# Fitting a minibinder to the regulator HpaR

The site on HpaR, the homoprotocatechuate degradation operon regulator from Alphaproteobacteria, posed a mixed chemical problem. Methionine, leucine and proline side chains lay among arginines, glutamates and serines, so a binder had to cover nonpolar surface without stranding polar groups away from water.

Target sequence: MIGSSKLAERPKADTLPPIRQSLPMAFLRAREAVMARFRPLLAAHDVSEQQWRVIRVLGESGPLDATEVARRCCIMKPSLTRIIRALAQRKLIIRRKDDDDGRRLILDATPKAHEMITSMMPQINVVYDALEQEFGKDRLEQLLVILEELTETRPS

Starting binder, a helical design of 86 residues: SKEADEILLKYLEEMLRILDKNGDYMEIVAVVLAEVMEEYSGDGSEVREKIDEFQNSDGDDEEFIEALREILERYIKKYREKVESQ

All structures and outcomes were computed, so a prediction rather than an assay decided each comparison. Each mutant was made from, and compared with, the best design so far, called the parent sequence.

## 1. p.Tyr11Asn and p.Ile18Phe

In simulations of the complex, the mutant carrying p.Tyr11Asn and p.Ile18Phe was predicted to bind more favorably than the starting design, and it became the parent sequence. Both swaps lay in the binder's first helix. Asn11 still packed against target Met25, but its hydrogen bond went to the backbone of target Gln21, where tyrosine had used Ser22. Phe18 covered target Leu28 and Glu32, as isoleucine had, with a broader side chain. Neither swap could be credited from this mutant alone.

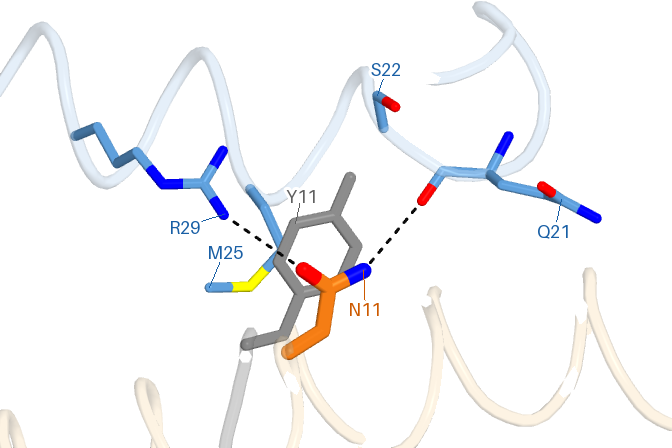
The p.Tyr11Asn swap is shown with the old side chain in gray, the new one in orange, and target Gln21, Ser22, Met25 and Arg29 in blue. The close-ups each come from a single predicted structure, whose polar contacts are dashed; the text follows the consensus of the predictions, so the two can differ.

## 2. p.Asn11Tyr and p.Tyr25Trp

With p.Asn11Tyr and p.Tyr25Trp, the modelled binder held the target less firmly, and neither swap was kept. Tyr11 regained its contacts with target Ser22. In the binder's second helix, Trp25 gave up the tyrosine's hydrogen bonds to target Glu32 and Arg39, bonding to Glu49 and leaning on Arg31 instead. A hydroxyl may have suited this charged patch better than an indole, but either swap could have caused the decline.

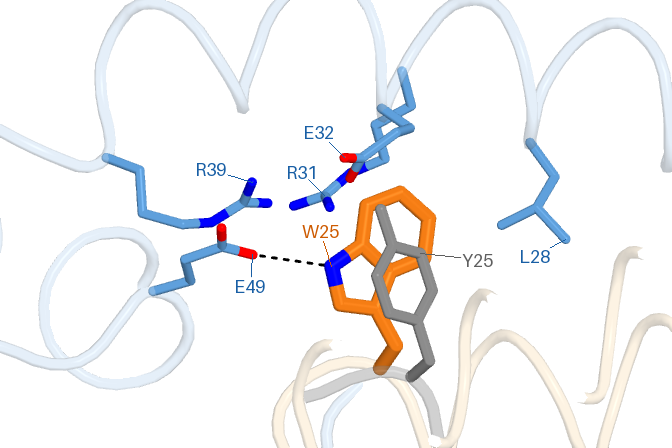
The p.Tyr25Trp swap is shown with target Leu28, Arg31, Glu32, Arg39 and Glu49.

## 3. p.Glu27Leu

When p.Glu27Leu was tried, predicted binding dropped sharply, and the mutant was discarded. Glu27, in the binder's second helix, had hydrogen bonded to target Gln50, Ser79 and the Met76 backbone. Leucine could offer no such bonds, which probably mattered, although the mutant yielded no reliable arrangement of the complex to inspect.

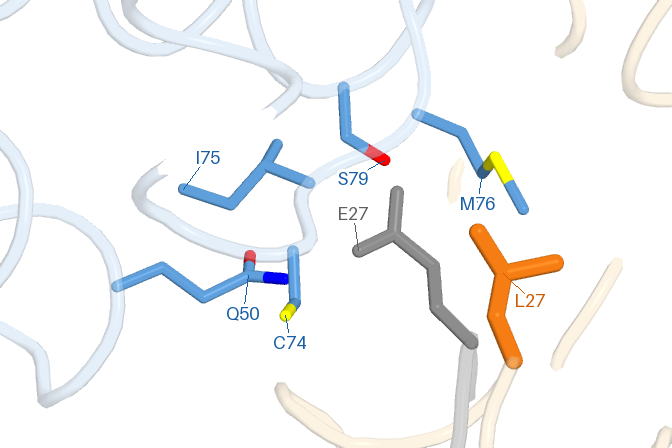
The p.Glu27Leu swap is shown with target Gln50, Met76 and Ser79.

## 4. p.Phe54Leu

The p.Phe54Leu swap was expected to weaken the complex greatly and was rejected. Phe54, in the binder's third helix, had rested against target Met76 and Pro78, whereas leucine only grazed Pro78. Methionine and proline both pack well on aromatic rings, and the smaller side chain apparently left them poorly covered.

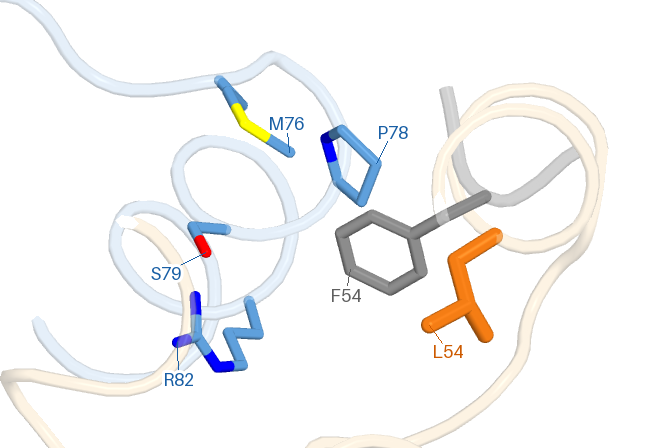
The p.Phe54Leu swap is shown with target Met76 and Pro78.

## 5. p.Met15Leu and p.Glu27Asp

In simulations, the mutant with p.Met15Leu and p.Glu27Asp was predicted to bind more favorably, and both swaps entered the parent sequence. Leu15, in the binder's first helix, packed on target Met25 as methionine had. The shorter Asp27 kept the hydrogen bond to the target's Met76 backbone but let go of Gln50, Ile75 and Ser79. Binder Phe64 also came to rest on target Met76. Closer seating around that methionine was a possible explanation, though the swaps were not separated here.

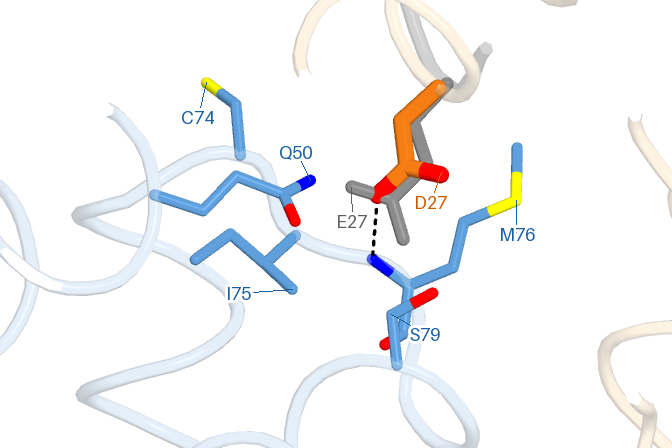
The p.Glu27Asp swap is shown with target Gln50, Ile75, Met76 and Ser79.

## 6. p.Phe54Val

With p.Phe54Val, the binder was predicted to hold the target far less firmly, so phenylalanine stayed. Valine touched target Pro78 but no longer reached Met76. As with leucine, nonpolar character seemed insufficient without the span of a ring.

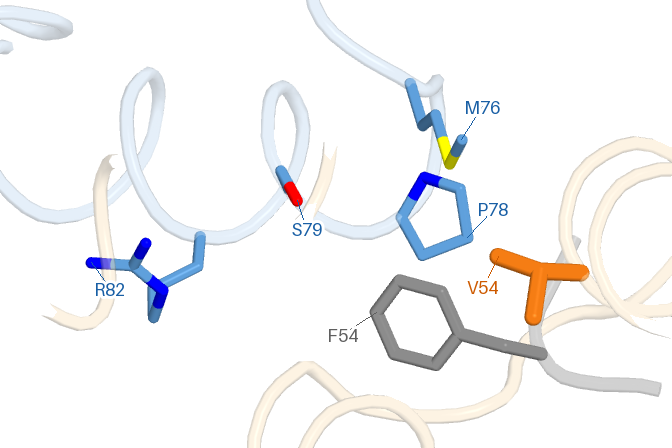
The p.Phe54Val swap is shown with target Met76 and Pro78.

## 7. p.Phe18Ile

On reversion by p.Phe18Ile, computed binding fell, and the parent sequence stood. Isoleucine still met target Leu28 but lost the ring's contact with Glu32. This isolated comparison favored phenylalanine and suggested that it had contributed to the first mutant's gain.

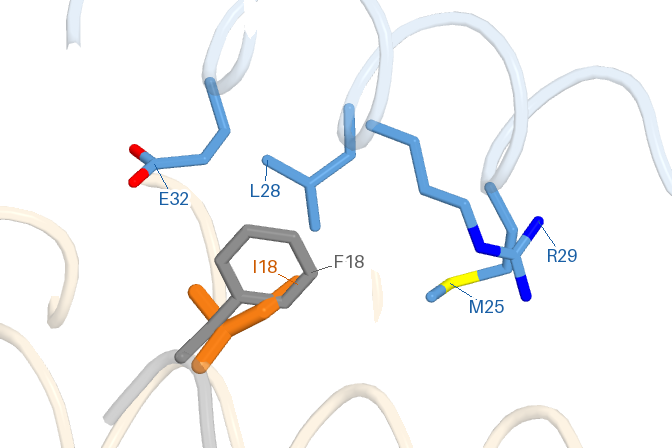
The p.Phe18Ile swap is shown with target Leu28 and Glu32.

## 8. p.Glu14Asp

The p.Glu14Asp swap was expected to leave the complex about as stable as before and was not adopted. In the binder's first helix, aspartate preserved the salt bridge to target Arg29 while losing glutamate's packing on Met25 and Arg29. Charge therefore appeared to matter more than length.

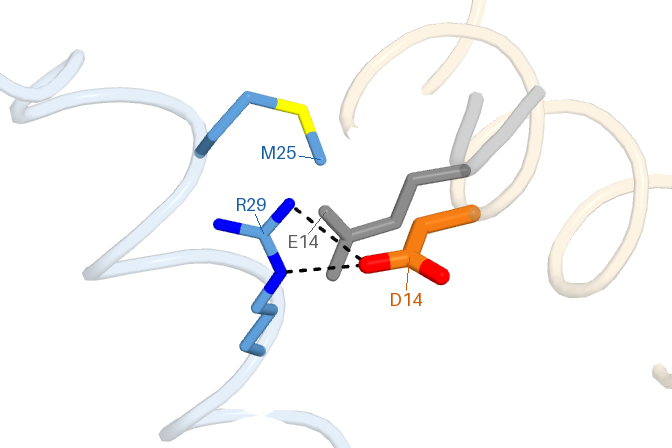
The p.Glu14Asp swap is shown with target Met25 and Arg29.

## 9. p.Phe54Leu

The p.Phe54Leu mutant, now made from the parent sequence containing Leu15 and Asp27, was predicted to bind far less favorably and was dropped. Leucine again lost target Met76 and scarcely reached Pro78. Binder Gln55 also slipped off Met76, and binder Asp61 lost its hydrogen bond to target Ser79, suggesting that the ring helped seat its neighbors.

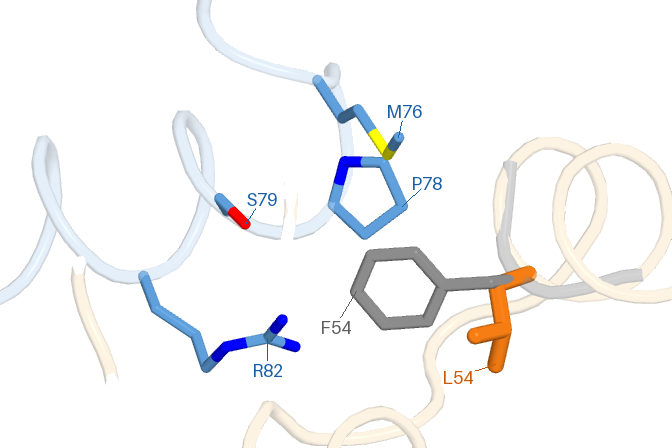
The p.Phe54Leu swap is shown with target Met76, Pro78 and Ser79.

## 10. p.Glu14Trp

With p.Glu14Trp, the modelled binder held the target much less firmly, and the swap was rejected. Tryptophan spread over target Met25, Leu28, Arg29 and Glu32 but, being neutral, could not form the acid's salt bridge with Arg29. The salt bridge from binder Lys21 to target Glu32 vanished too. Extra packing apparently could not repay these electrostatic losses.

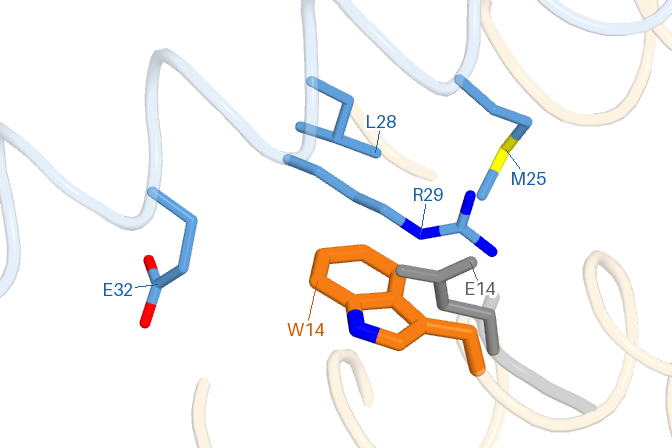
The p.Glu14Trp swap is shown with target Met25, Leu28, Arg29 and Glu32.

## 11. p.Glu14Asp and p.Glu35Arg

When p.Glu14Asp and p.Glu35Arg were tried together, predicted binding held roughly steady, and neither was carried forward. Asp14 again kept the salt bridge to target Arg29. Position 35, in the binder's second helix, only brushed target Pro24 with either side chain, which probably explained why reversing its charge was tolerated.

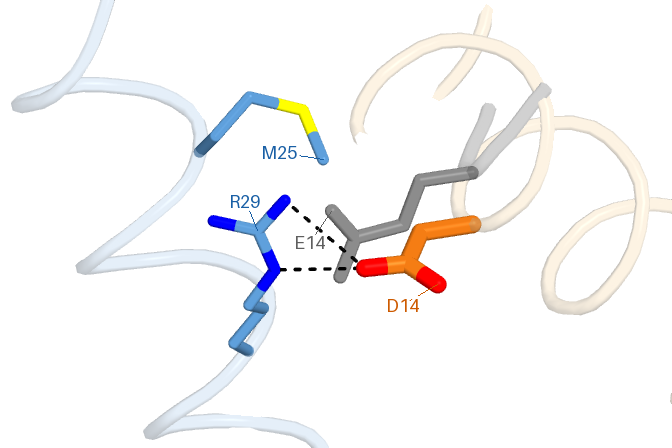
The p.Glu14Asp swap is shown with target Met25 and Arg29.

## 12. p.Gln55Leu

The p.Gln55Leu swap was expected to weaken the complex, so glutamine remained. From the binder's third helix, leucine kept the contact with target Met76 and added Pro78, but binder Phe64 lost touch with Met76. The new side chain may have disturbed existing packing, although the contacts did not clearly explain the result.

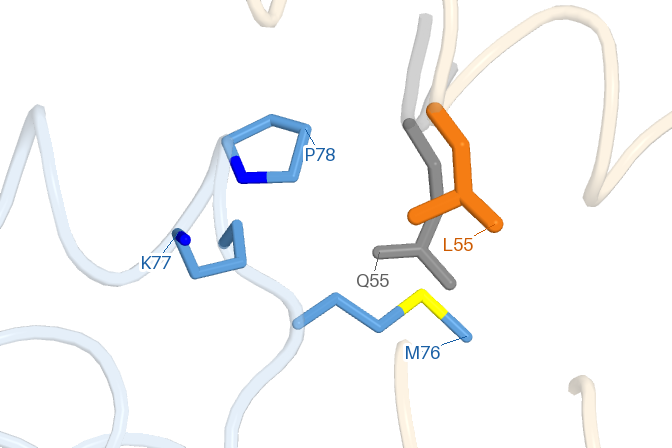
The p.Gln55Leu swap is shown with target Met76, Lys77 and Pro78.

## 13. p.Asp27Gln and p.Ile51Val

In simulations, the mutant with p.Asp27Gln and p.Ile51Val was predicted to bind less favorably and was set aside. Gln27 retained the hydrogen bond to the target's Met76 backbone and reached further, to Ile75 and the Cys74 backbone. Val51, in the binder's third helix, all but lost isoleucine's contact with target Met76. The longer, uncharged residue at 27, the thinner packing at 51, or both could have been responsible.

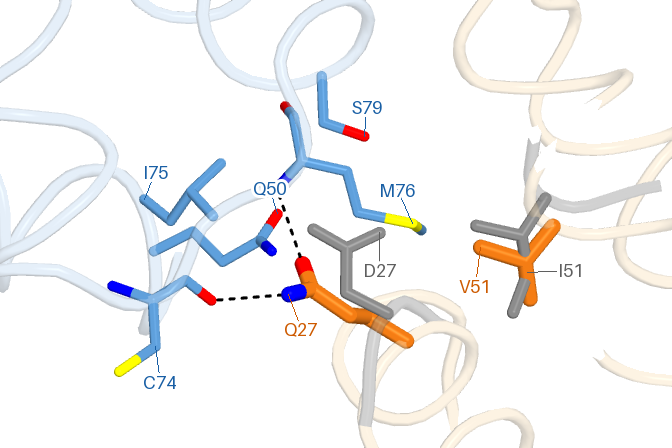
The p.Asp27Gln and p.Ile51Val mutant is shown near target Cys74, Ile75 and Met76.

## 14. p.Gln55Asp

With p.Gln55Asp, the binder was predicted to hold the target about as firmly, and the parent sequence was retained. Aspartate left target Met76 for Lys77, forming a salt bridge and a hydrogen bond to its backbone. The new polar contacts may simply have offset the lost packing.

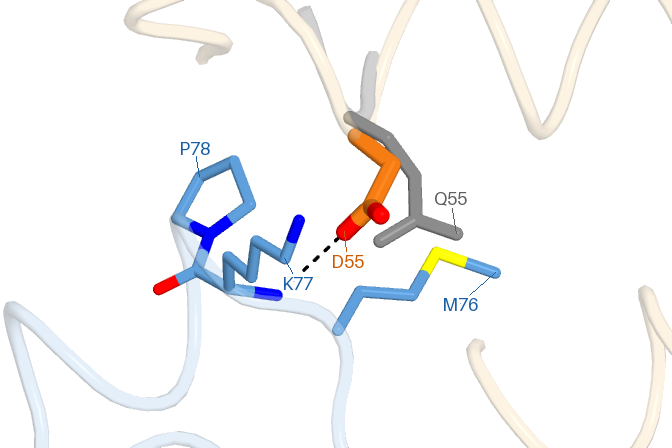
The p.Gln55Asp swap is shown with target Met76 and Lys77.

## 15. p.Phe54Tyr

When p.Phe54Tyr was tried, computed binding rose, and this mutant became the parent sequence. The ring still covered target Met76 and Pro78, while the added hydroxyl hydrogen bonded to the side chain and backbone of Ser79. Binder Asp27 also gained a bond to that serine as binder Asp61 lost its own. The gain plausibly came from adding a polar anchor without sacrificing aromatic packing.

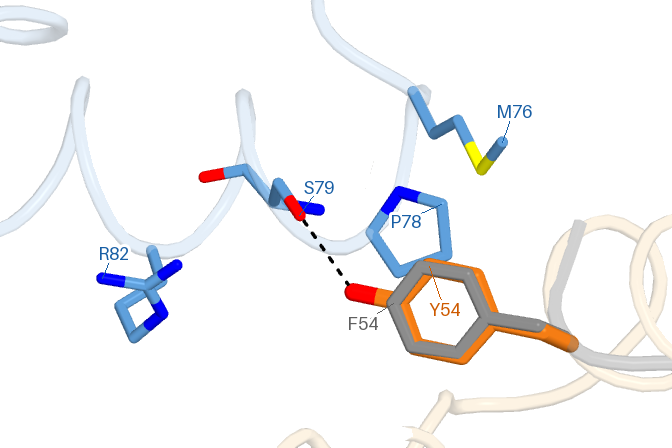
The p.Phe54Tyr swap is shown with target Met76, Pro78 and Ser79.

## 16. p.Ala4Met and p.Asp27Glu

Together, p.Ala4Met and p.Asp27Glu were expected to weaken the complex, and neither was kept. Position 4, in the binder's first helix, remained peripheral, skimming target Leu16 instead of Ile19. Glu27 added contacts with target Gln50 and Ile75, yet binder Glu3 and Ile7 came away from target Ile19. The loss could not be assigned to one swap.

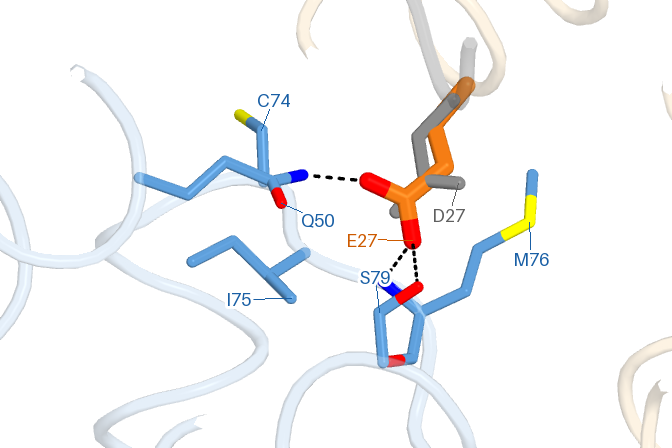
The p.Asp27Glu swap is shown with target Gln50, Ile75, Met76 and Ser79.

## 17. p.Asp27Glu

The mutant carrying p.Asp27Glu alone was predicted to bind less favorably, so aspartate stayed. Glutamate reached target Gln50 and Ile75 and kept the Met76 backbone bond, but lost Ser79. Across the interface, binder Tyr40 lost its hydrogen bonds to the backbone of target Arg20 and Ser22. The longer side chain may have shifted the whole binder, and the result suggested that Asp27 had contributed to the fifth mutant's gain.

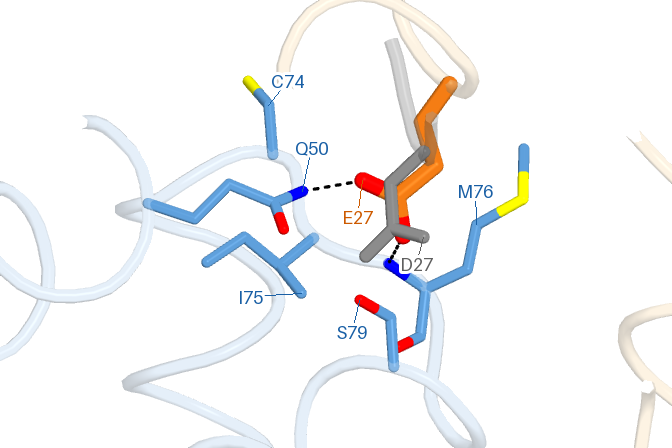
The p.Asp27Glu swap is shown with target Gln50, Ile75, Met76 and Ser79.

## The resulting design

The best design was mutant 15, which combined p.Tyr11Asn, p.Met15Leu, p.Ile18Phe, p.Glu27Asp and p.Phe54Tyr. It was predicted to bind far more favorably than the starting design, with a confidently modelled interface.

Final sequence: SKEADEILLKNLEELLRFLDKNGDYMDIVAVVLAEVMEEYSGDGSEVREKIDEYQNSDGDDEEFIEALREILERYIKKYREKVESQ

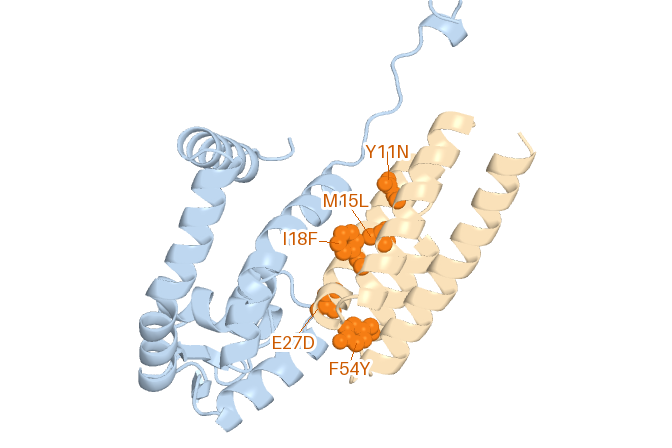
The whole final complex is shown with the target in pale blue, the binder in pale orange, and side chains that differ from the start as orange spheres.

## What the predictions favored at this site

Around target Met76, Pro78 and Ser79, the predictions favored an aromatic ring at binder position 54, preferably tyrosine, and a short acid at 27 that could bond to the Met76 backbone. Binder Ile51, Gln55 and Phe64 completed the packing on that methionine, and position 55 also accepted aspartate.

Along the target helix bearing Met25, Leu28, Arg29 and Glu32, they favored phenylalanine over isoleucine at binder position 18 and an acid of either length at 14, facing Arg29. Binder Asn11 and Leu15 lay against target Met25, but their separate contributions were never established.

The swaps to avoid, by these predictions, were smaller aliphatic residues at binder position 54, leucine at 27 or 55, and tryptophan at 14. Additional contacts were no guarantee of improvement, and the favored side chains generally matched the site in both reach and polarity.